# Nanobody mutants against a Bacteroidota copper chaperone

The target is a copper chaperone from Bacteroidota, or possibly one domain of it.

Target sequence: MSEFKFKTNINCNNCIRSVSGFIEEVPHLEKWEVNTDHQNKILNVVGDGLSAEAIIEAVEDAGYDIEIIKE

Starting nanobody, numbered sequentially: QVQLQESGGGLVQAGGSLRLSCAASGTIISTKAMGWYRQAPGKQREWVAGIRRSGSLIYADFVKGRFTISRDNAKNTVFLQMNSLKPEDTAVYYCNRLSINEGTTNEPWGKGTQVTVSS

Here is the predicted structure of the unmutated complex.
Amino acid sequence: MSEFKFKTNINCNNCIRSVSGFIEEVPHLEKWEVNTDHQNKILNVVGDGLSAEAIIEAVEDAGYDIEIIKE
Amino acid sequence: QVQLQESGGGLVQAGGSLRLSCAASGTIISTKAMGWYRQAPGKQREWVAGIRRSGSLIYADFVKGRFTISRDNAKNTVFLQMNSLKPEDTAVYYCNRLSINEGTTNEPWGKGTQVTVSS
């Protein structure tokens, strides 16, 4: 079971909807959410065998900024 | 404050080649995923190619190996090498942040560079 957190600029419901079309194609993704109330717009993802790089690419393809949080 | 300036377009015969450039200021392109787009008269602007921060590349289906996107981080510039050009490639070409469905780029568009391919 893998869980990753990312700082993003996904800041609205339409933005979440746009990203969903890309991120939900990522293999092994089981759950995801964006905390748009957080100043860093935290994207949280969970999945067994999930690739953090695949999430990064999906969010970038959708047109949003993303950085992995390692702490 | 972000400015994107496209250049390198022109008139070329079918089968020919052109190399487009996109000079950026007010942003550091190595920290962003970047893309090329095109707009023919009477059509919507469409995505052509992308280069992700990792350096991995993605292309629209119609490119089929004819175009290559690249960047020079020292010059803060993105390129599009266009080979085997067809009349259907005639359009104004633009660069911007990568957004395959034109999601949420707030960067202003440049004036573009005209590519005209004659038969």

All structures and effects on binding here are a model's predictions, not measurements.

## Leu98Trp

Leu98, in the nanobody's CDR3 loop, rests against target Asp61. What happens when it becomes tryptophan?

Prediction: Computed binding goes down sharply, and the model cannot place the mutant reliably. The broad indole ring probably does not fit where leucine sits. The starting design remains the parent sequence.

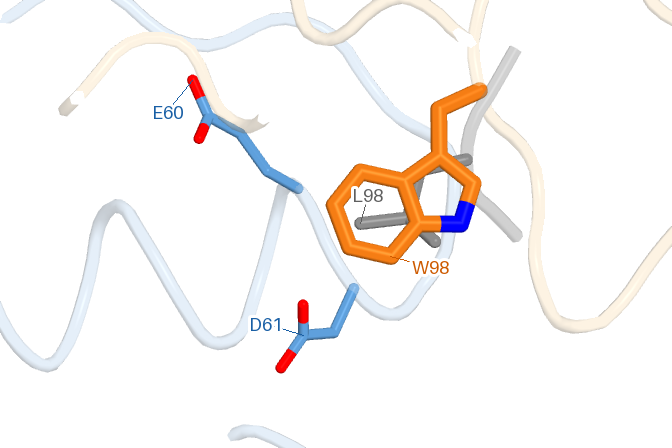
Leu98Trp near target Glu60 and Asp61, with the old side chain gray, the new one orange and target residues blue. In every panel, a dashed line is a polar contact in that particular model; the text follows the consensus of the predictions, so the two can differ.

## Ala33Val

Ala33 in CDR1 lies against Glu60 on a target helix. How does valine fare there?

Prediction: The change is predicted to weaken binding greatly, leaving no trustworthy pose. Two extra methyl groups may be too much for this close approach.

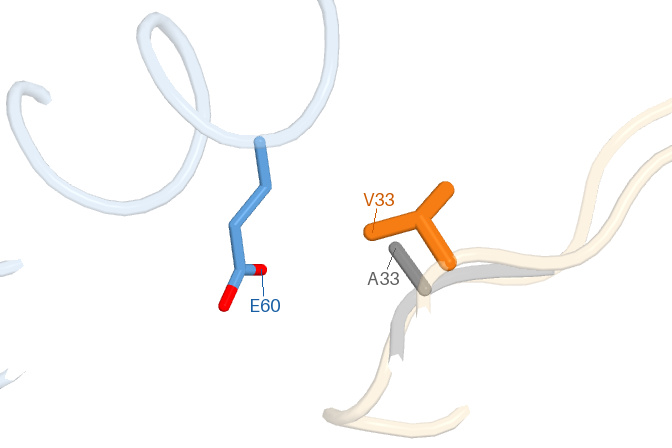
Ala33Val beside target Glu60.

## Arg52Tyr and Ser99Thr

Arg52 in CDR2 forms salt bridges with target Glu57 and Asp61, while Ser99 in CDR3 hydrogen-bonds to the backbone of target Ala62. What do tyrosine and threonine do in their places?

Prediction: Computed binding drops steeply, and the arrangement of the complex becomes uncertain. Tyrosine removes a positive charge and threonine adds bulk, but this mutant cannot separate their effects.

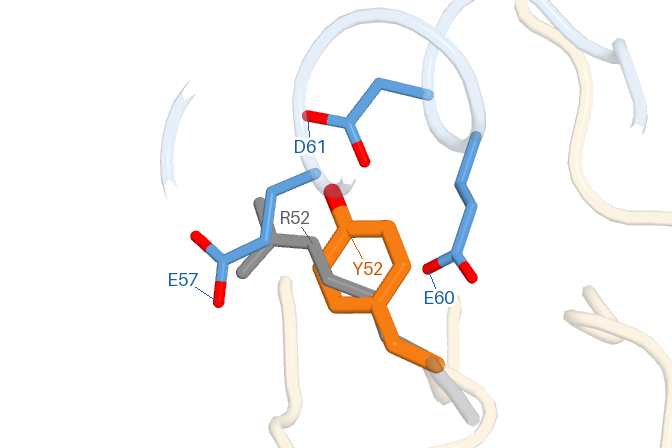
Arg52Tyr overlaid on the parent's pose, near target Glu57, Glu60 and Asp61.

## Ser99Trp

What if Ser99, with its hydrogen bond to the target's Ala62 backbone, becomes tryptophan?

Prediction: This is predicted to weaken binding severely, and no dependable complex emerges. Reaching the target's backbone probably takes a small polar side chain like serine's.

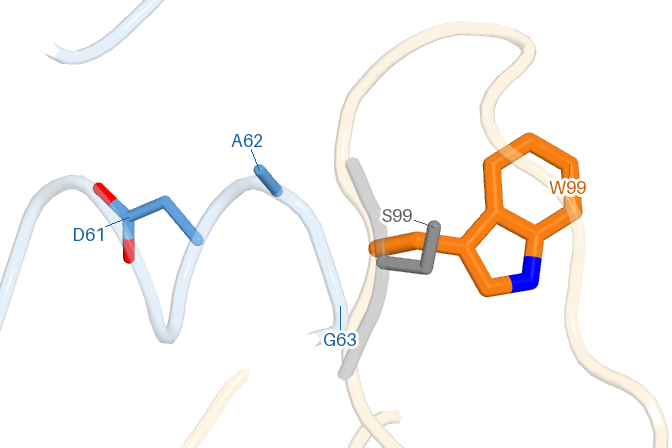
Ser99Trp near target Asp61, Ala62 and Gly63.

## Arg52Tyr

Arg52 lies along target Glu57 and pairs with both it and Asp61. What does tyrosine do on its own?

Prediction: Computed binding again falls a long way, with no reliable pose, so this change is damaging even without Ser99Thr. A neutral ring presumably cannot stand in for a positive group spanning two carboxylates.

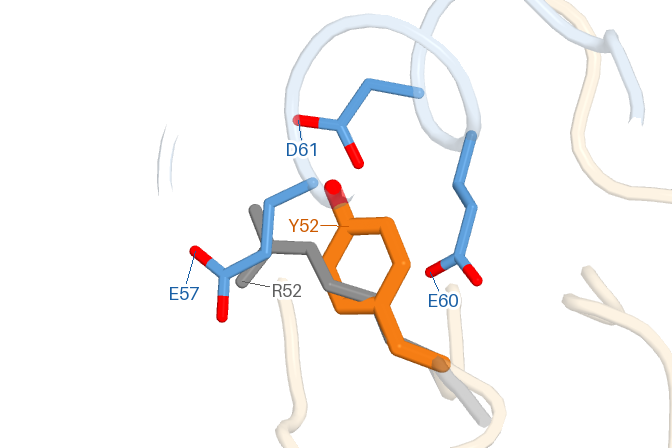
Arg52Tyr overlaid on the parent's pose, facing target Glu57, Glu60 and Asp61.

## Ile100Pro

Ile100 in CDR3 touches target Phe22 and Asp61, and its backbone hydrogen-bonds to that of Asp61. How does proline compare?

Prediction: Proline is predicted to weaken binding greatly, and the docking becomes uncertain. It has no backbone NH and restricts the loop's shape, either of which could disrupt the pairing with Asp61.

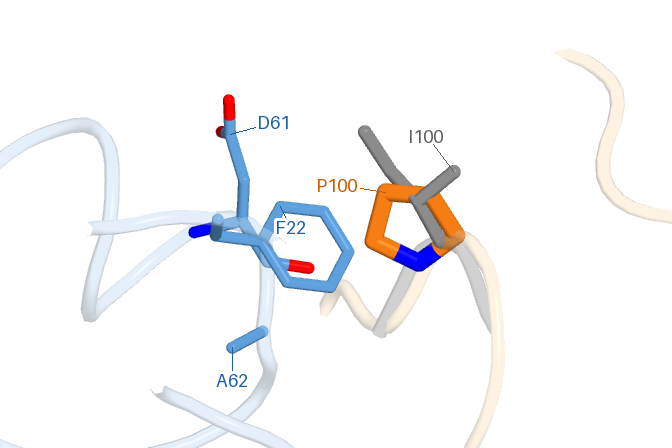
Ile100Pro overlaid on the parent's pose, near target Phe22, Asp61 and Ala62.

## Arg97Ile

Arg97 in CDR3 makes a salt bridge with Asp65 in a target loop. What follows from replacing it with isoleucine?

Prediction: Computed binding stays about the same. Ile97 makes no lasting contact with the target, which suggests that the bridge contributes little in this design. The parent sequence keeps Arg97.

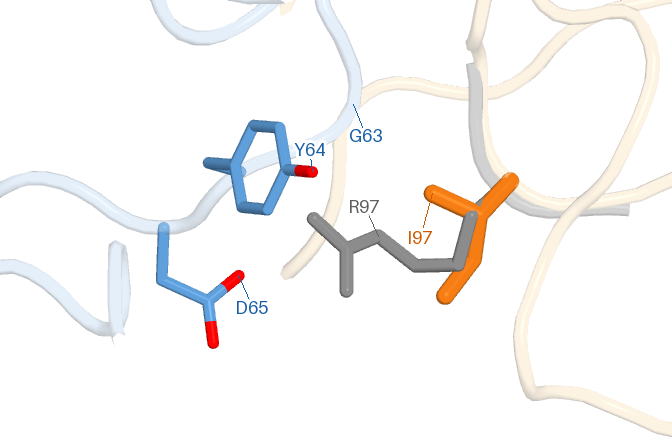
Arg97Ile near target Gly63, Tyr64 and Asp65.

## Gly103Asp

Gly103 in CDR3 only grazes target Ala62 and Tyr64. What does an aspartate do here?

Prediction: Computed binding goes up. Asp103 settles against Ser18 on a target helix and hydrogen-bonds to it. A carboxylate is a good acceptor for a serine hydroxyl, so the loop probably gains an anchor that glycine cannot supply. This mutant becomes the parent sequence.

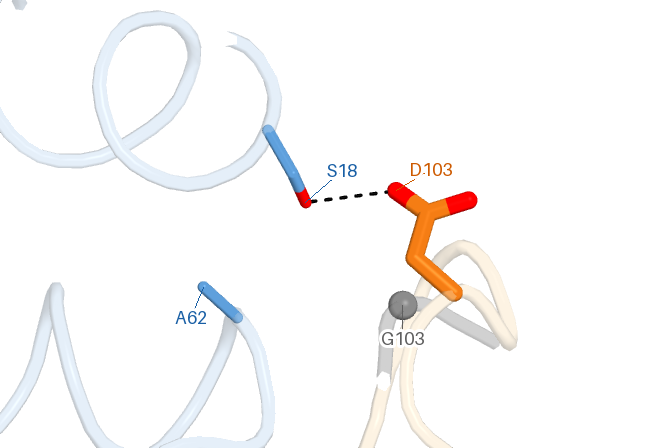
Gly103Asp near target Ser18 and Ala62.

## Thr104Ile and Asn106Phe

In CDR3, Thr104 touches target Gly63 and Tyr64 and hydrogen-bonds to the Gly63 backbone, while Asn106 has no regular target partner. What if both become hydrophobic?

Prediction: The pair is predicted to weaken binding greatly, and the model finds no convincing pose. Losing the threonine hydroxyl is a plausible cause, although neither change is tested alone.

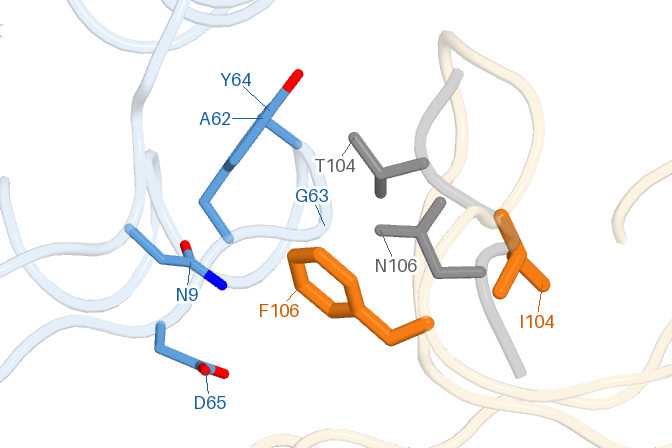
Thr104Ile and Asn106Phe overlaid on the parent's pose, near target Gly63, Tyr64 and Asp65.

## Ile29Val and Asn106Phe

Neither Ile29 in CDR1 nor Asn106 in CDR3 keeps a contact with the target. How do valine and phenylalanine fare at these positions?

Prediction: Computed binding goes up sharply, though neither new residue holds on to the target. Elsewhere, the nanobody's Lys32 gains a salt bridge with target Asp65, Arg53 a backbone hydrogen bond with target Glu60, and Arg97 a hydrogen bond to the target's Gly63 backbone. Thr104 loses its packing against target Tyr64.

The effect may be indirect, through the shape of the loops, and neither change can be credited alone. Phe106 is tolerated here, making Thr104Ile the likelier problem in the previous mutant. Both changes join Asp103 in the parent sequence.

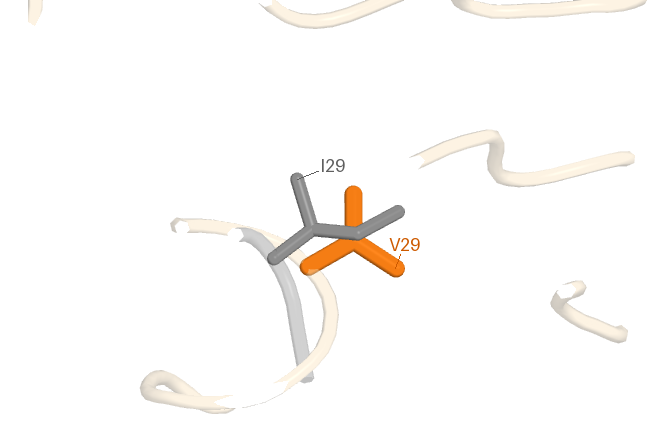
Ile29Val, with no target residue close enough to draw.

## Leu98Asn

What happens when Leu98, which leans on target Asp61, becomes a polar asparagine?

Prediction: Computed binding falls steeply, with no credible pose. Since both a large ring and a small amide fare poorly, the site seems to favor leucine's particular shape and nonpolar surface.

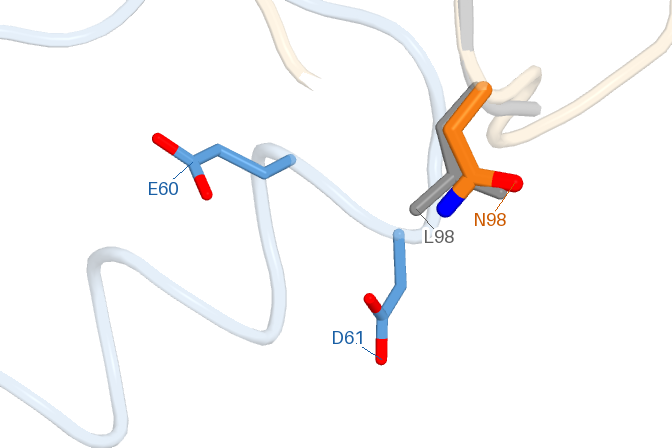
Leu98Asn overlaid on the parent's pose, near target Glu60 and Asp61.

## Arg52Gly

Arg52 bridges target Glu57 and Asp61. What if glycine takes its place?

Prediction: Removing the side chain is predicted to weaken binding severely and leaves the pose in doubt. Glycine and tyrosine differ widely in size but both lack charge, pointing to the lost salt bridges as a shared cause.

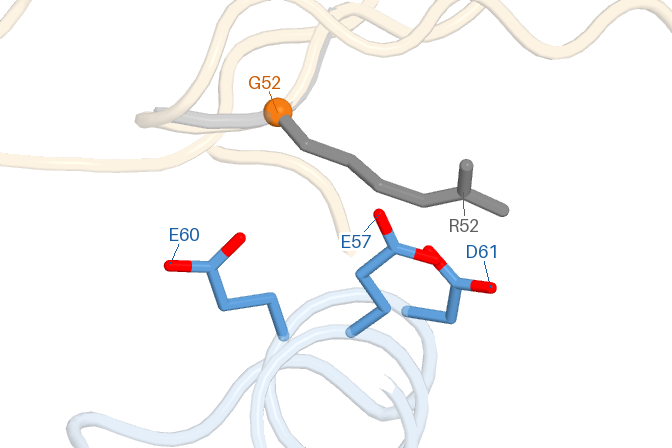
Arg52Gly overlaid on the parent's pose, near target Glu57, Glu60 and Asp61.

## Arg53His and Ile100Phe

Arg53 in CDR2 forms salt bridges with target Glu60 and Glu67 and hydrogen-bonds to the target's Ile66 backbone. Ile100 sits against target Phe22 and Asp61. What do histidine and phenylalanine do?

Prediction: Computed binding goes down a great deal. Phe100 keeps isoleucine's contacts, but His53 only brushes Glu60. The nanobody's Ala33, Ser56 and Leu98 also lose contacts, while its Asn101 gains some with target Ala62. Histidine, shorter and mostly uncharged, is the likelier cause, though the changes are not separated.

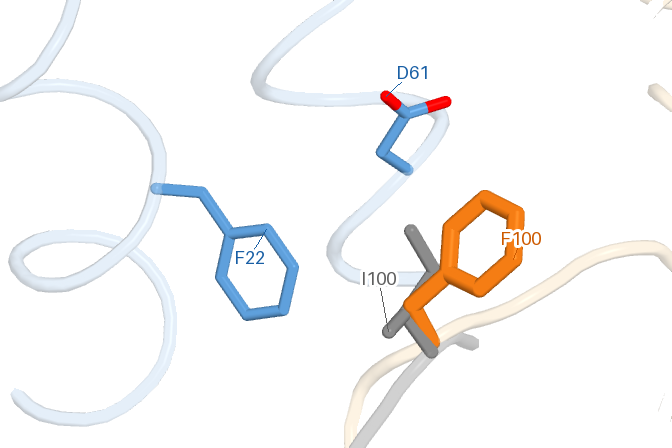
Ile100Phe beside target Phe22 and Asp61.

## Arg97Lys and Leu98Met

Arg97 now reaches target Asp65 and the Gly63 backbone, and Leu98 still touches target Asp61. How do lysine and methionine compare?

Prediction: Together they are predicted to weaken binding greatly. Both keep the old contacts, but the nanobody shifts and Arg53 loses its backbone hydrogen bond with target Glu60. The local contacts do not explain so large a drop.

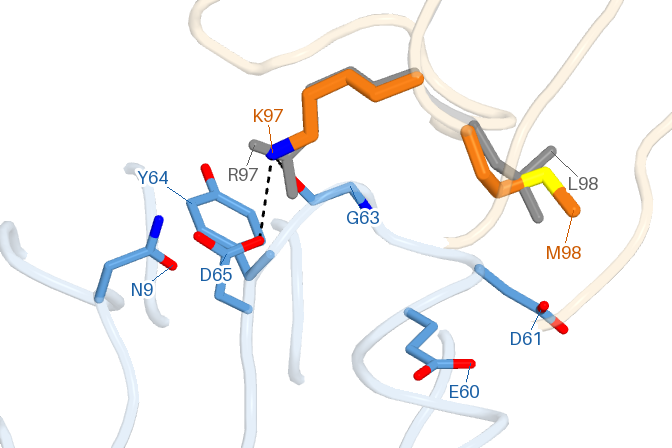
Arg97Lys and Leu98Met near target Asp61, Gly63 and Asp65.

## Arg53Tyr and Leu98Phe

Arg53 links target Glu60, Ile66 and Glu67, while Leu98 meets target Asp61. What if both become aromatic?

Prediction: Computed binding plunges, and the mutant cannot be docked with confidence. Tyrosine cannot make arginine's salt bridges, and phenylalanine may crowd position 98. Either could be responsible.

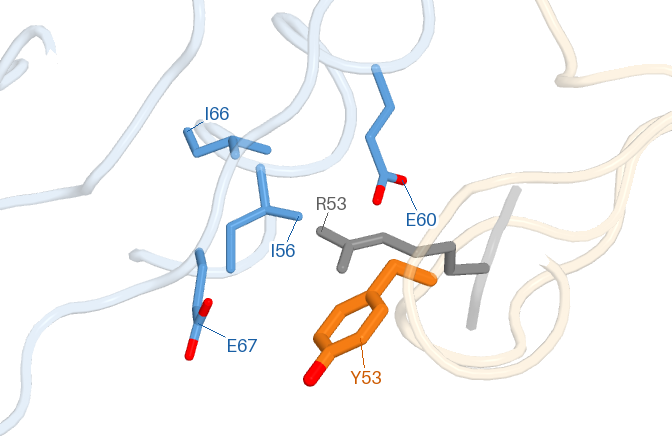
Arg53Tyr near target Glu60, Ile66 and Glu67.

## Ser54Thr

Ser54 in CDR2 makes only glancing contact with target Glu53 and Glu57. What does threonine's extra methyl group do?

Prediction: It is predicted to weaken binding greatly. The nanobody adopts a different pose, in which Thr54 has no consistent target partner. Branching may disturb the loop carrying Arg52 and Arg53, but the contacts offer no clear explanation.

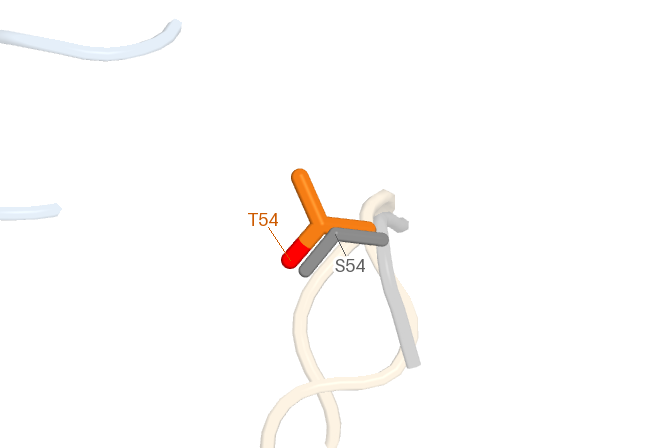
Ser54Thr with the old nanobody overlaid on the new pose, and no target residue close enough to draw.

## Ile100Arg and Asp103Gly

Ile100 contacts target Phe22 and Asp61, and Asp103 now hydrogen-bonds with target Ser18 and Tyr64. What happens with arginine at 100 and glycine back at 103?

Prediction: Computed binding goes down sharply. Arg100 keeps the old contacts and adds a salt bridge with Asp61, but Gly103 merely skims Tyr64. The hydrogen bonds from Thr104 to target Gly63 and from Arg53 to target Glu60 disappear too. Losing the Asp103 anchor fits the earlier result at that position, though Arg100 may share the blame.

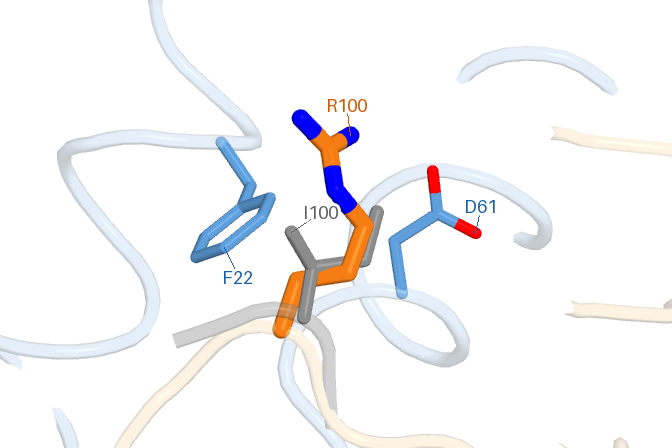
Ile100Arg beside target Phe22 and Asp61.

## Ser99Phe

Ser99 still hydrogen-bonds to the target's Ala62 backbone. How does phenylalanine fare?

Prediction: The change is predicted to weaken binding severely, with no settled pose. As with tryptophan, the ring lacks serine's hydroxyl and probably needs more room than is available.

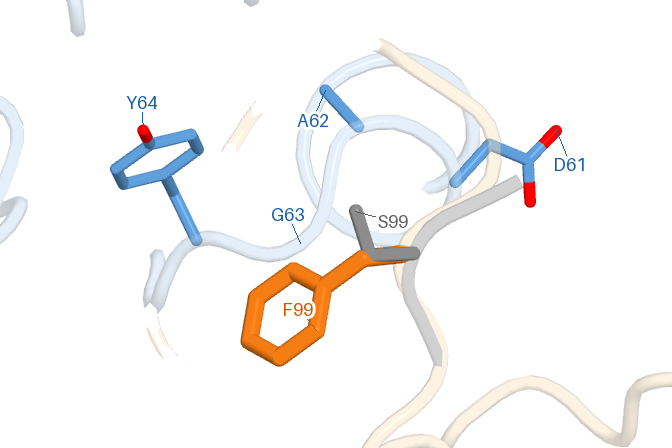
Ser99Phe overlaid on the parent's pose, near target Asp61, Ala62, Gly63 and Tyr64.

## Ser56Asp and Asn101Gly

Ser56 in CDR2 hydrogen-bonds to target Glu57, and Asn101 in CDR3 rests on target Phe22. What follows from aspartate and glycine in their places?

Prediction: Computed binding drops far below the parent's, and the pose is unreliable. Asp56 may repel Glu57, while Gly101 has no side chain to offer Phe22. Their separate effects are unknown.

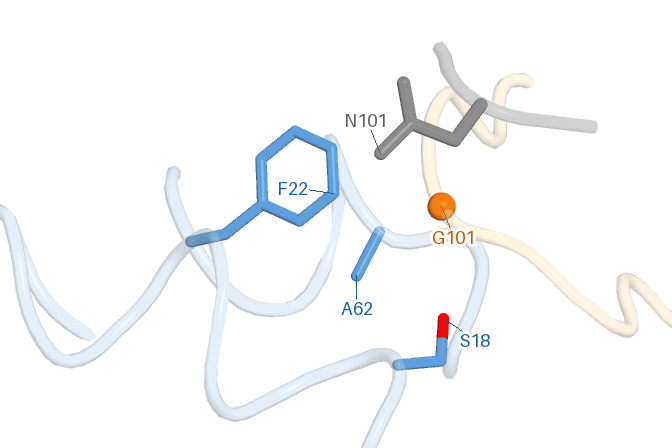
Asn101Gly overlaid on the parent's pose, near target Ser18, Phe22 and Ala62.

## The best design and what the target favors

The best design carries Ile29Val, Gly103Asp and Asn106Phe. Its interface is modelled with confidence, and its computed binding is far above that of the starting nanobody.

Final sequence: QVQLQESGGGLVQAGGSLRLSCAASGTIVSTKAMGWYRQAPGKQREWVAGIRRSGSLIYADFVKGRFTISRDNAKNTVFLQMNSLKPEDTAVYYCNRLSINEDTTFEPWGKGTQVTVSS

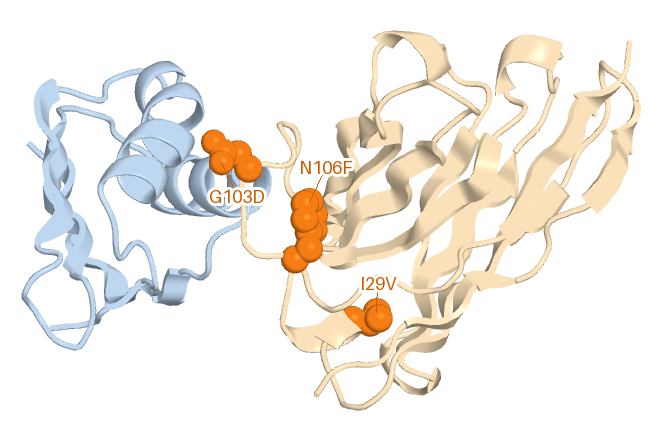
The final complex, with the target pale blue, the nanobody pale orange and the changed side chains as orange spheres.

The predictions favor long, positive side chains in CDR2: Arg52 for target Glu57 and Asp61 and, on less direct evidence, Arg53 for target Glu60 and Glu67. Lys32 and Arg97 meet target Asp65, although Arg97 appears dispensable in the starting design.

In CDR3, they favor Leu98 against target Asp61 and a residue at 100 that can both cover target Phe22 and pair with the Asp61 backbone. Small polar side chains suit the rest of this face, with Ser99 and Thr104 bonding to the target's backbone at Ala62 and Gly63, and Asp103 to target Ser18. Val29 and Phe106 are favored as a pair, apparently acting indirectly.

The predictions argue against removing the CDR2 charges, adding bulk at 33, 54 or 99, replacing Leu98, or placing proline at 100.